# Mutations at the interface of a nanobody with a chagasin-domain protein

The target was a bacterial proteinase inhibitor I42 chagasin domain-containing protein.

Target sequence: MAEINPIVVMGVAGKVVDLPVAQGPATGYSWVLDLPPGVVRVEDAPAKQSDSEKLLGASASGAMRVVAPKGNYRLTARLVRPWEPDNPATTMLIDLVIG

Starting nanobody (the binder), numbered sequentially: QVQLVESGGGLVQPGGSLRLSCAASGSIGSDKLYGWYRQAPGKQRELVAHILYNGNARYADSVKGRFTISRDNAKNTVYLQMNSLKPEDTAVYYCNERKITRLGNSSVATNEDQSWGQGTQVTVSS

Here is the predicted structure of the unmutated complex.
Amino acid sequence: MAEINPIVVMGVAGKVVDLPVAQGPATGYSWVLDLPPGVVRVEDAPAKQSDSEKLLGASASGAMRVVAPKGNYRLTARLVRPWEPDNPATTMLIDLVIG
Amino acid sequence: QVQLVESGGGLVQPGGSLRLSCAASGSIGSDKLYGWYRQAPGKQRELVAHILYNGNARYADSVKGRFTISRDNAKNTVYLQMNSLKPEDTAVYYCNERKITRLGNSSVATNEDQSWGQGTQVTVSS
Repeated sequence: MAEINPIVVMGVAGKVVDLPVAQGPATGYSWVLDLPPGVVRVEDAPAKQSDSEKLLGASASGAMRVVAPKGNYRLTARLVRPWEPDNPATTMLIDLVIG
Repeated sequence: QVQLVESGGGLVQPGGSLRLSCAASGSIGSDKLYGWYRQAPGKQRELVAHILYNGNARYADSVKGRFTISRDNAKNTVYLQMNSLKPEDTAVYYCNERKITRLGNSSVATNEDQSWGQGTQVTVSS
């Protein structure tokens, strides 16, 4: 039985927060963010050209990014075919905690 | 490998209270996110509450106002105080620990670096 635990992302009010969601290679699928009120999407992180960057746990290259006021939010990222947005291949739940 | 041991479950009447404890084998540090989850028979495991090192807590809507998560760093223990219990709260309650890592300008706790306790049964029945 699959268990669904939301990924928890922590950030600071007014500062850009990188999400663990980035568009992958062209596969016919795209990630779509469903954002609650108050959470504003900003420009994605630049794609890296360097082969030597140290990150704990995850790369920030191409990451989708948001800004929000202090608060707790639930974001949904859905991996969809653009012509079938109501039929996601997968759904990622993100608990965004902004302090 | 971190070990988490839950205790404090039991049988209680509706309206009653229980306090769950989760003893962690290591220090409760700022690089860890602690939470309580529950799973009723035939249901998916769901988040009940989680707490950051600064005391900031989040609760599921179904328990908000009735449950309180807390931490005692000196005892390496995380607690869940459950008040005004309802039959719908009947479940196995699990303690969870996730490592917090950096993602660019943010911090994230994913499912990859997490540990679960064995669970403690809470039964709310007349």

All structures here were modeled, so every effect on binding is a prediction and not a measurement.

## Binder contacts with the P6–M10 segment and the D18 loop

The first variant, L52->T + S106->P, ranked far lower than the starting design. In the binder, L52 of CDR2 had rested against target M10, and S106 of CDR3 had hydrogen-bonded to the backbone of target D18. Threonine offers less nonpolar surface and proline lacks a hydroxyl, so either could explain why the complex could no longer be modeled reliably.

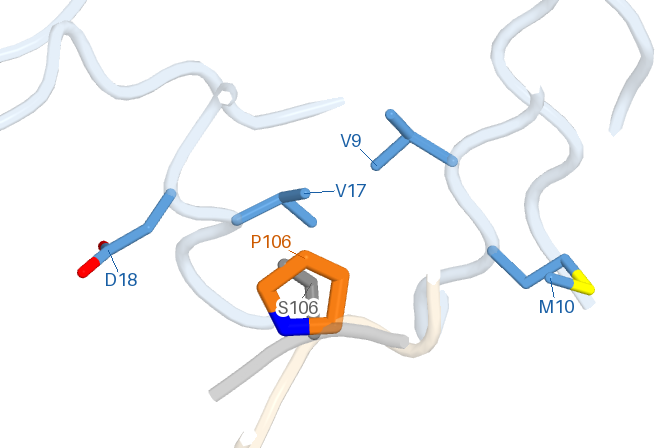
S106->P near target V17 and D18, with the old side chain in gray, the new one in orange and target residues in blue. These views use one predicted model apiece and draw its polar contacts as dashes; some don't hold up in repeat predictions, and the text doesn't count them.

With R98->I in CDR3, computed binding went down sharply. The arginine had hydrogen-bonded to the backbone of target P6, which an isoleucine side chain cannot do. No dependable binding geometry emerged, suggesting that this polar contact helped position the nanobody.

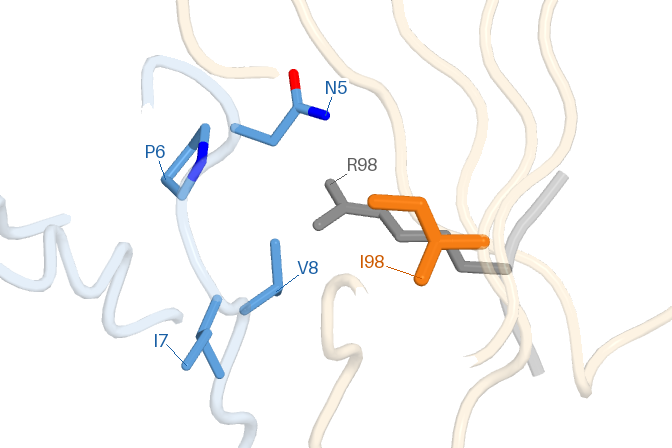
R98->I beside target N5, P6, I7 and V8.

L103->Y, also in CDR3, increased predicted affinity and became the working design. Leucine had lain against target D18, L19, P20 and S59; tyrosine kept the D18–P20 contacts and exchanged S59 for A60. Nearby, binder N105 gained hydrogen bonds to the backbone of target V16 and D18. The broad ring may have fitted this surface better and helped settle the neighboring residues.

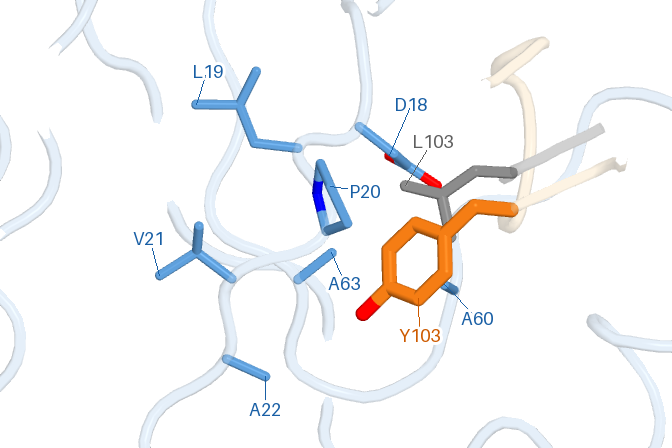
L103->Y with target D18, L19, P20 and A60.

S106->G + V108->N ranked far below the working design. Glycine removed the hydroxyl directed at the target D18 backbone, while asparagine put a polar group where valine had grazed the nonpolar target residues V8, V9 and M10. The model gave no trustworthy placement, and the effects of these CDR3 mutations could not be separated.

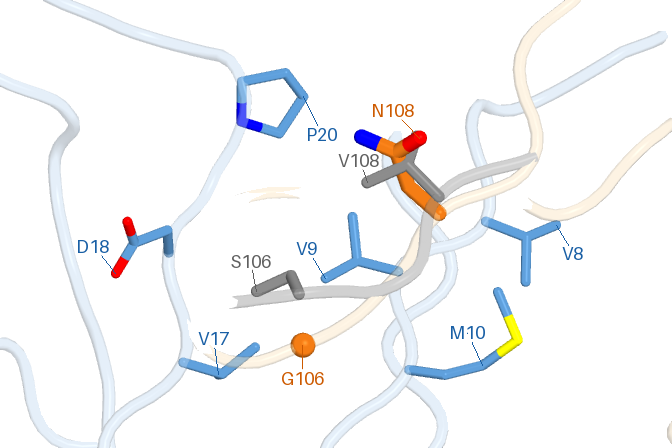
S106->G + V108->N near target V8, V9, M10 and D18.

Computed binding was essentially unchanged by S107->Y + T110->N, and the pair was not kept. Like serine, Y107 lay against target M10 and formed a main-chain hydrogen bond with it, while binder position 110 still only brushed target I7. A bond between backbones needs no particular side chain, which may explain why the ring was tolerated.

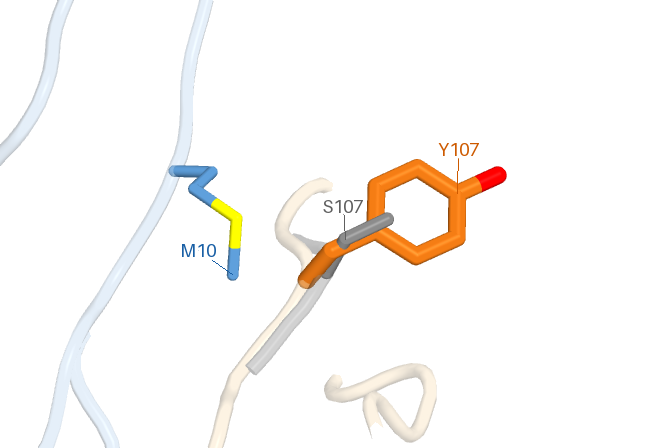
S107->Y next to target M10.

I100->L + Y103->L lowered predicted affinity. At CDR3 position 100, leucine made only marginal contact with target M10, where isoleucine had fitted closely. L103 still covered target D18–P20, but binder N105 lost its hydrogen bonds to V16 and D18. Undoing the earlier tyrosine gain probably contributed, leaving the cost of L100 uncertain.

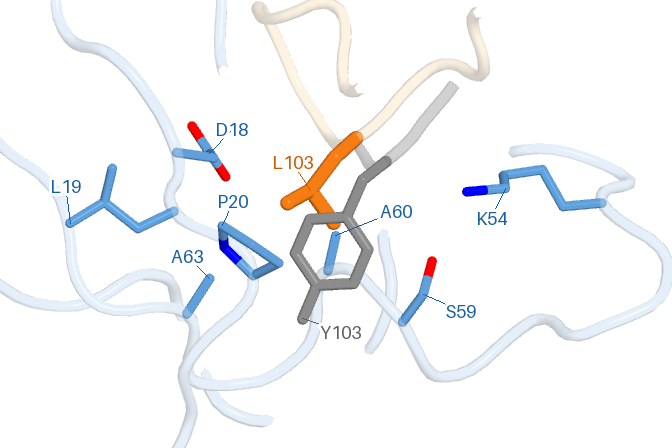
Y103->L with target D18, L19, P20, S59 and A60.

## CDR3, the framework and the target's N-terminal region

The variant S107->F + N111->E ranked higher and became the working design. F107 preserved the backbone bond and packing with target M10. At CDR3 position 111, a hydrogen bond to the backbone of target N5 gave way to one with its side chain.

The framework contacts also shifted. Binder L47 gained a main-chain bond with target E3 and packed against P6, while binder Q114 and W116 lost contact with N5. The new arrangement may have outweighed the approach of binder D61 to the similarly charged E3, although neither mutation could be credited alone.

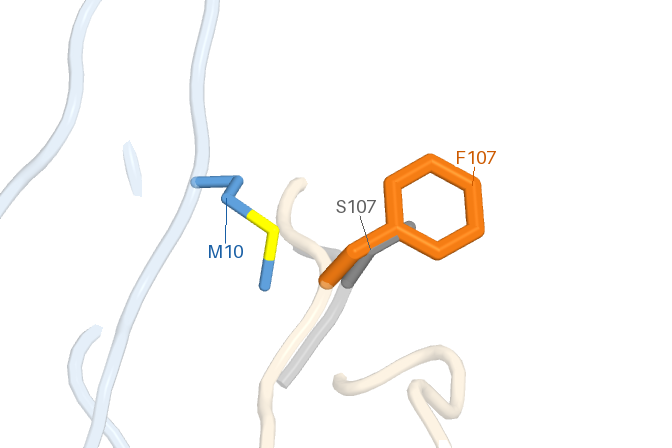
S107->F next to target M10.

After F107->V, predicted affinity decreased steeply. Valine retained both the backbone bond and the packing with target M10, so the local contacts did not explain the loss. Farther away, binder L47 lost target E3 and P6, and binder Y37 gained a hydrogen bond to N5. The side chain at 107 may therefore have influenced how the whole nanobody sat.

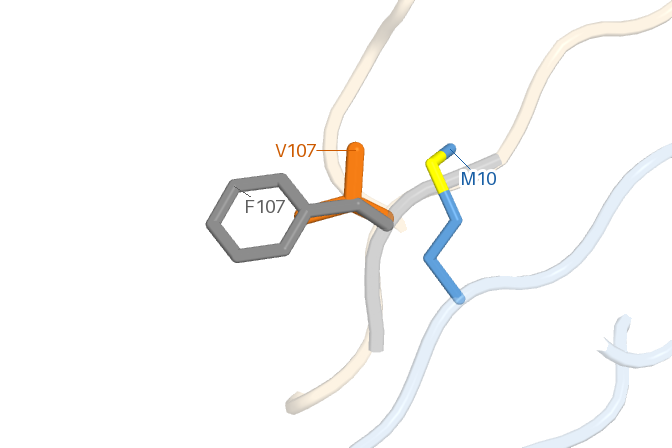
F107->V next to target M10.

R98->L ranked far lower. In the working design, the arginine hydrogen-bonded to target N5 as well as to the P6 backbone. Leucine, like isoleucine before it, could supply neither bond, and the binding geometry again became uncertain.

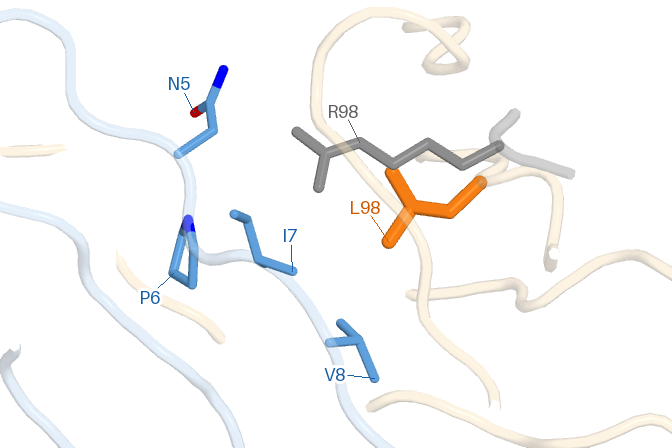
R98->L beside target N5, P6, I7 and V8.

Computed binding also dropped heavily for L52->I + R98->L, with no reliable model of the complex. Binder L52 had packed against target M10 and V97, and isoleucine would offer similar chemistry in a different shape. Since R98->L alone had caused a large loss, this variant revealed little about position 52.

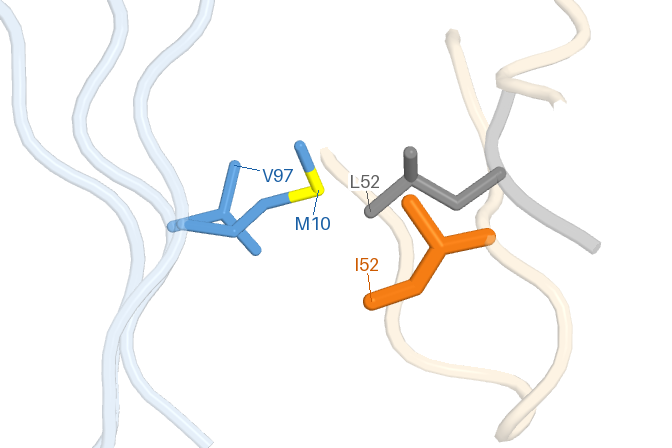
L52->I with target M10 and V97.

## Binder contacts around D18, A60 and D95

G104->P + F107->H caused a large decrease in predicted affinity. In CDR3, G104 had skimmed target D18 and A58–A60, whereas proline made no consistent contact. H107 kept the interactions with M10, but binder Y103 no longer packed against D18, and binder L47 lost its bond to E3. Proline may have constrained the loop unfavorably, or the more polar ring may have suited M10 poorly.

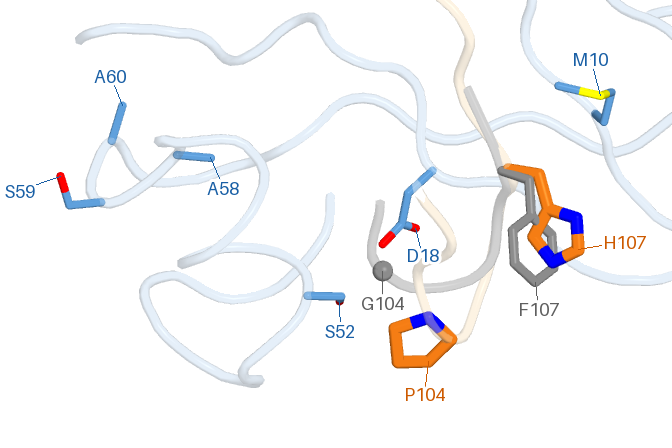
G104->P + F107->H with target M10, D18, A58, S59 and A60.

G104->A + N105->R ranked lower than the working design. A104 packed against target D18, and R105 formed a salt bridge with D18 and touched V16. However, the hydrogen bonds from N105 to target G57 and S59 disappeared, and the new positive charge lay near target R65. These costs, or the loss of glycine's flexibility, may have outweighed the salt bridge.

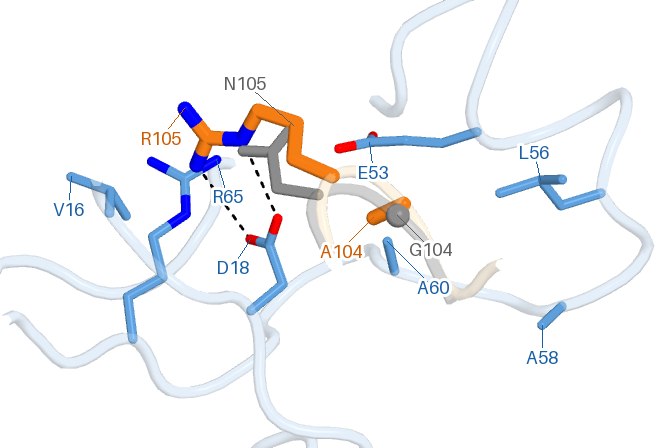
G104->A + N105->R with target V16, D18 and R65.

For Y103->R, computed binding went down markedly. Tyrosine had covered target D18, L19, P20 and A60, but arginine made only glancing contact with D18. The framework also lost contacts, between binder Q44 and target I4 and between binder L47 and target E3. Despite the nearby aspartate, this site appeared to reward packing more than positive charge.

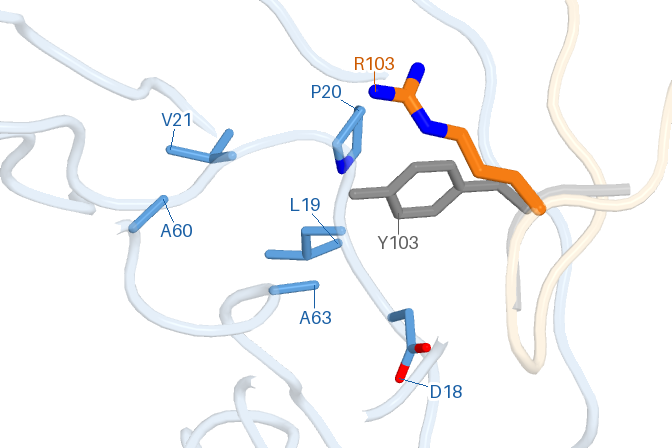
Y103->R with target D18, L19, P20 and A60.

The pair R58->Y + Y103->L ranked much lower. In CDR2, R58 had formed a salt bridge with target D95, despite lying near target R74; tyrosine instead rested against N72 and V97. L103 touched the same target residues as Y103, while binder L47 lost E3 and P6. Losing the salt bridge plausibly added to the cost of reverting to leucine.

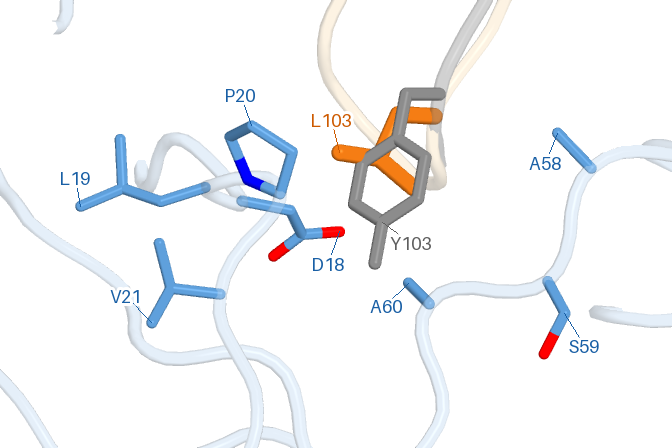
Y103->L with target D18, L19, P20 and A60.

Predicted affinity decreased with G104->K + S106->T. K104 packed against target D18 and A63, and T106 kept the bond to the D18 backbone while adding contact with V17 and D18. However, binder Y103 shifted from target A60 to A63, and binder R98 lost its hydrogen bond to N5. The added bulk may have displaced CDR3 from a better arrangement.

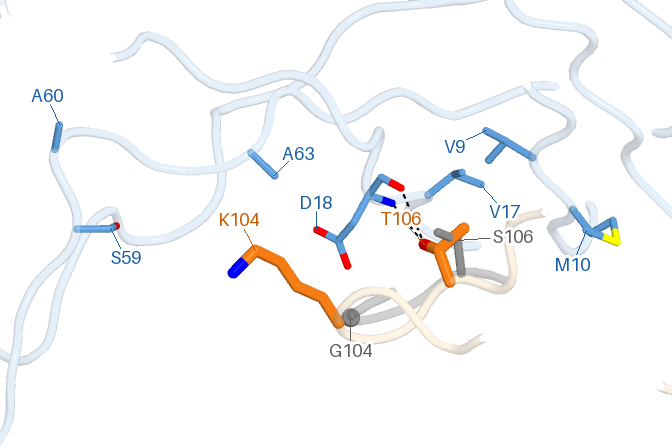
G104->K + S106->T with target V17, D18, A60 and A63.

Y59->N + N105->T raised computed binding and was kept. Binder position 59, in CDR2, had no persistent target contact before or after. T105 gave up asparagine's hydrogen bonds to target G57 and S59, but bonded to the backbone of V16 and to both the backbone and side chain of D18. Binder E46 also gained contact with target A2. The compact hydroxyl side chain was the likelier source of the gain, though an indirect effect of N59 remained possible.

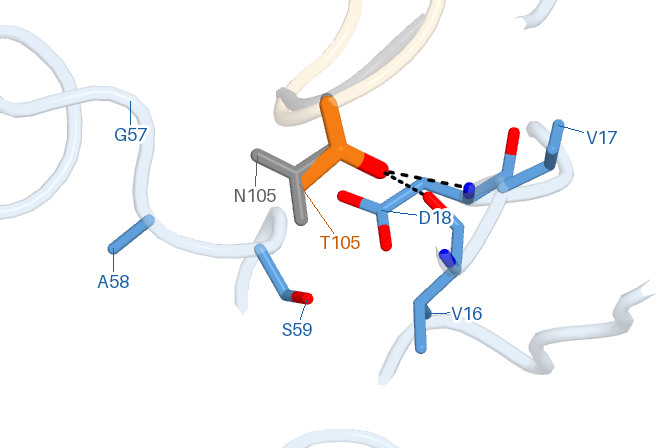
N105->T with target V16, D18, G57 and S59.

## The resulting interface

The best design carried Y59->N + L103->Y + N105->T + S107->F + N111->E. It ranked far higher than the starting nanobody, and its interface was modeled with confidence.

Final sequence: QVQLVESGGGLVQPGGSLRLSCAASGSIGSDKLYGWYRQAPGKQRELVAHILYNGNARNADSVKGRFTISRDNAKNTVYLQMNSLKPEDTAVYYCNERKITRYGTSFVATEEDQSWGQGTQVTVSS

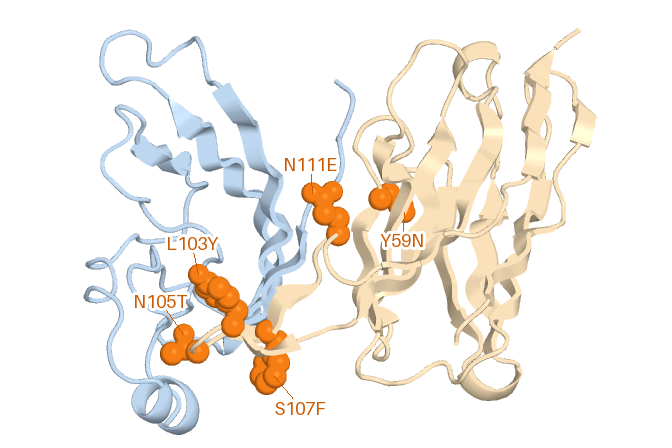
The final complex, with the target in pale blue, the binder in pale orange and the mutated side chains as orange spheres.

The predictions favored a CDR3 that paired with the target's V8–M10 strand through the backbone of binder residues 107 and 109, with nonpolar L52, I100 and F107 around target M10. At the D18 loop, they favored an aromatic ring at binder position 103, followed by glycine and small hydroxyl side chains at 105 and 106. Toward the target's N-terminus, the best model placed R98 and E111 at N5 and framework L47 along E3 and P6, while R58 paired with D95. Several of these preferences rested on paired mutations or retained contacts and were therefore tentative.

The clearest changes to avoid, according to the predictions, were an aliphatic residue at binder position 98, arginine at 103 and valine at 107. Variants that replaced G104, removed the hydroxyl at 106 or gave up R58 also ranked lower, although each carried another mutation.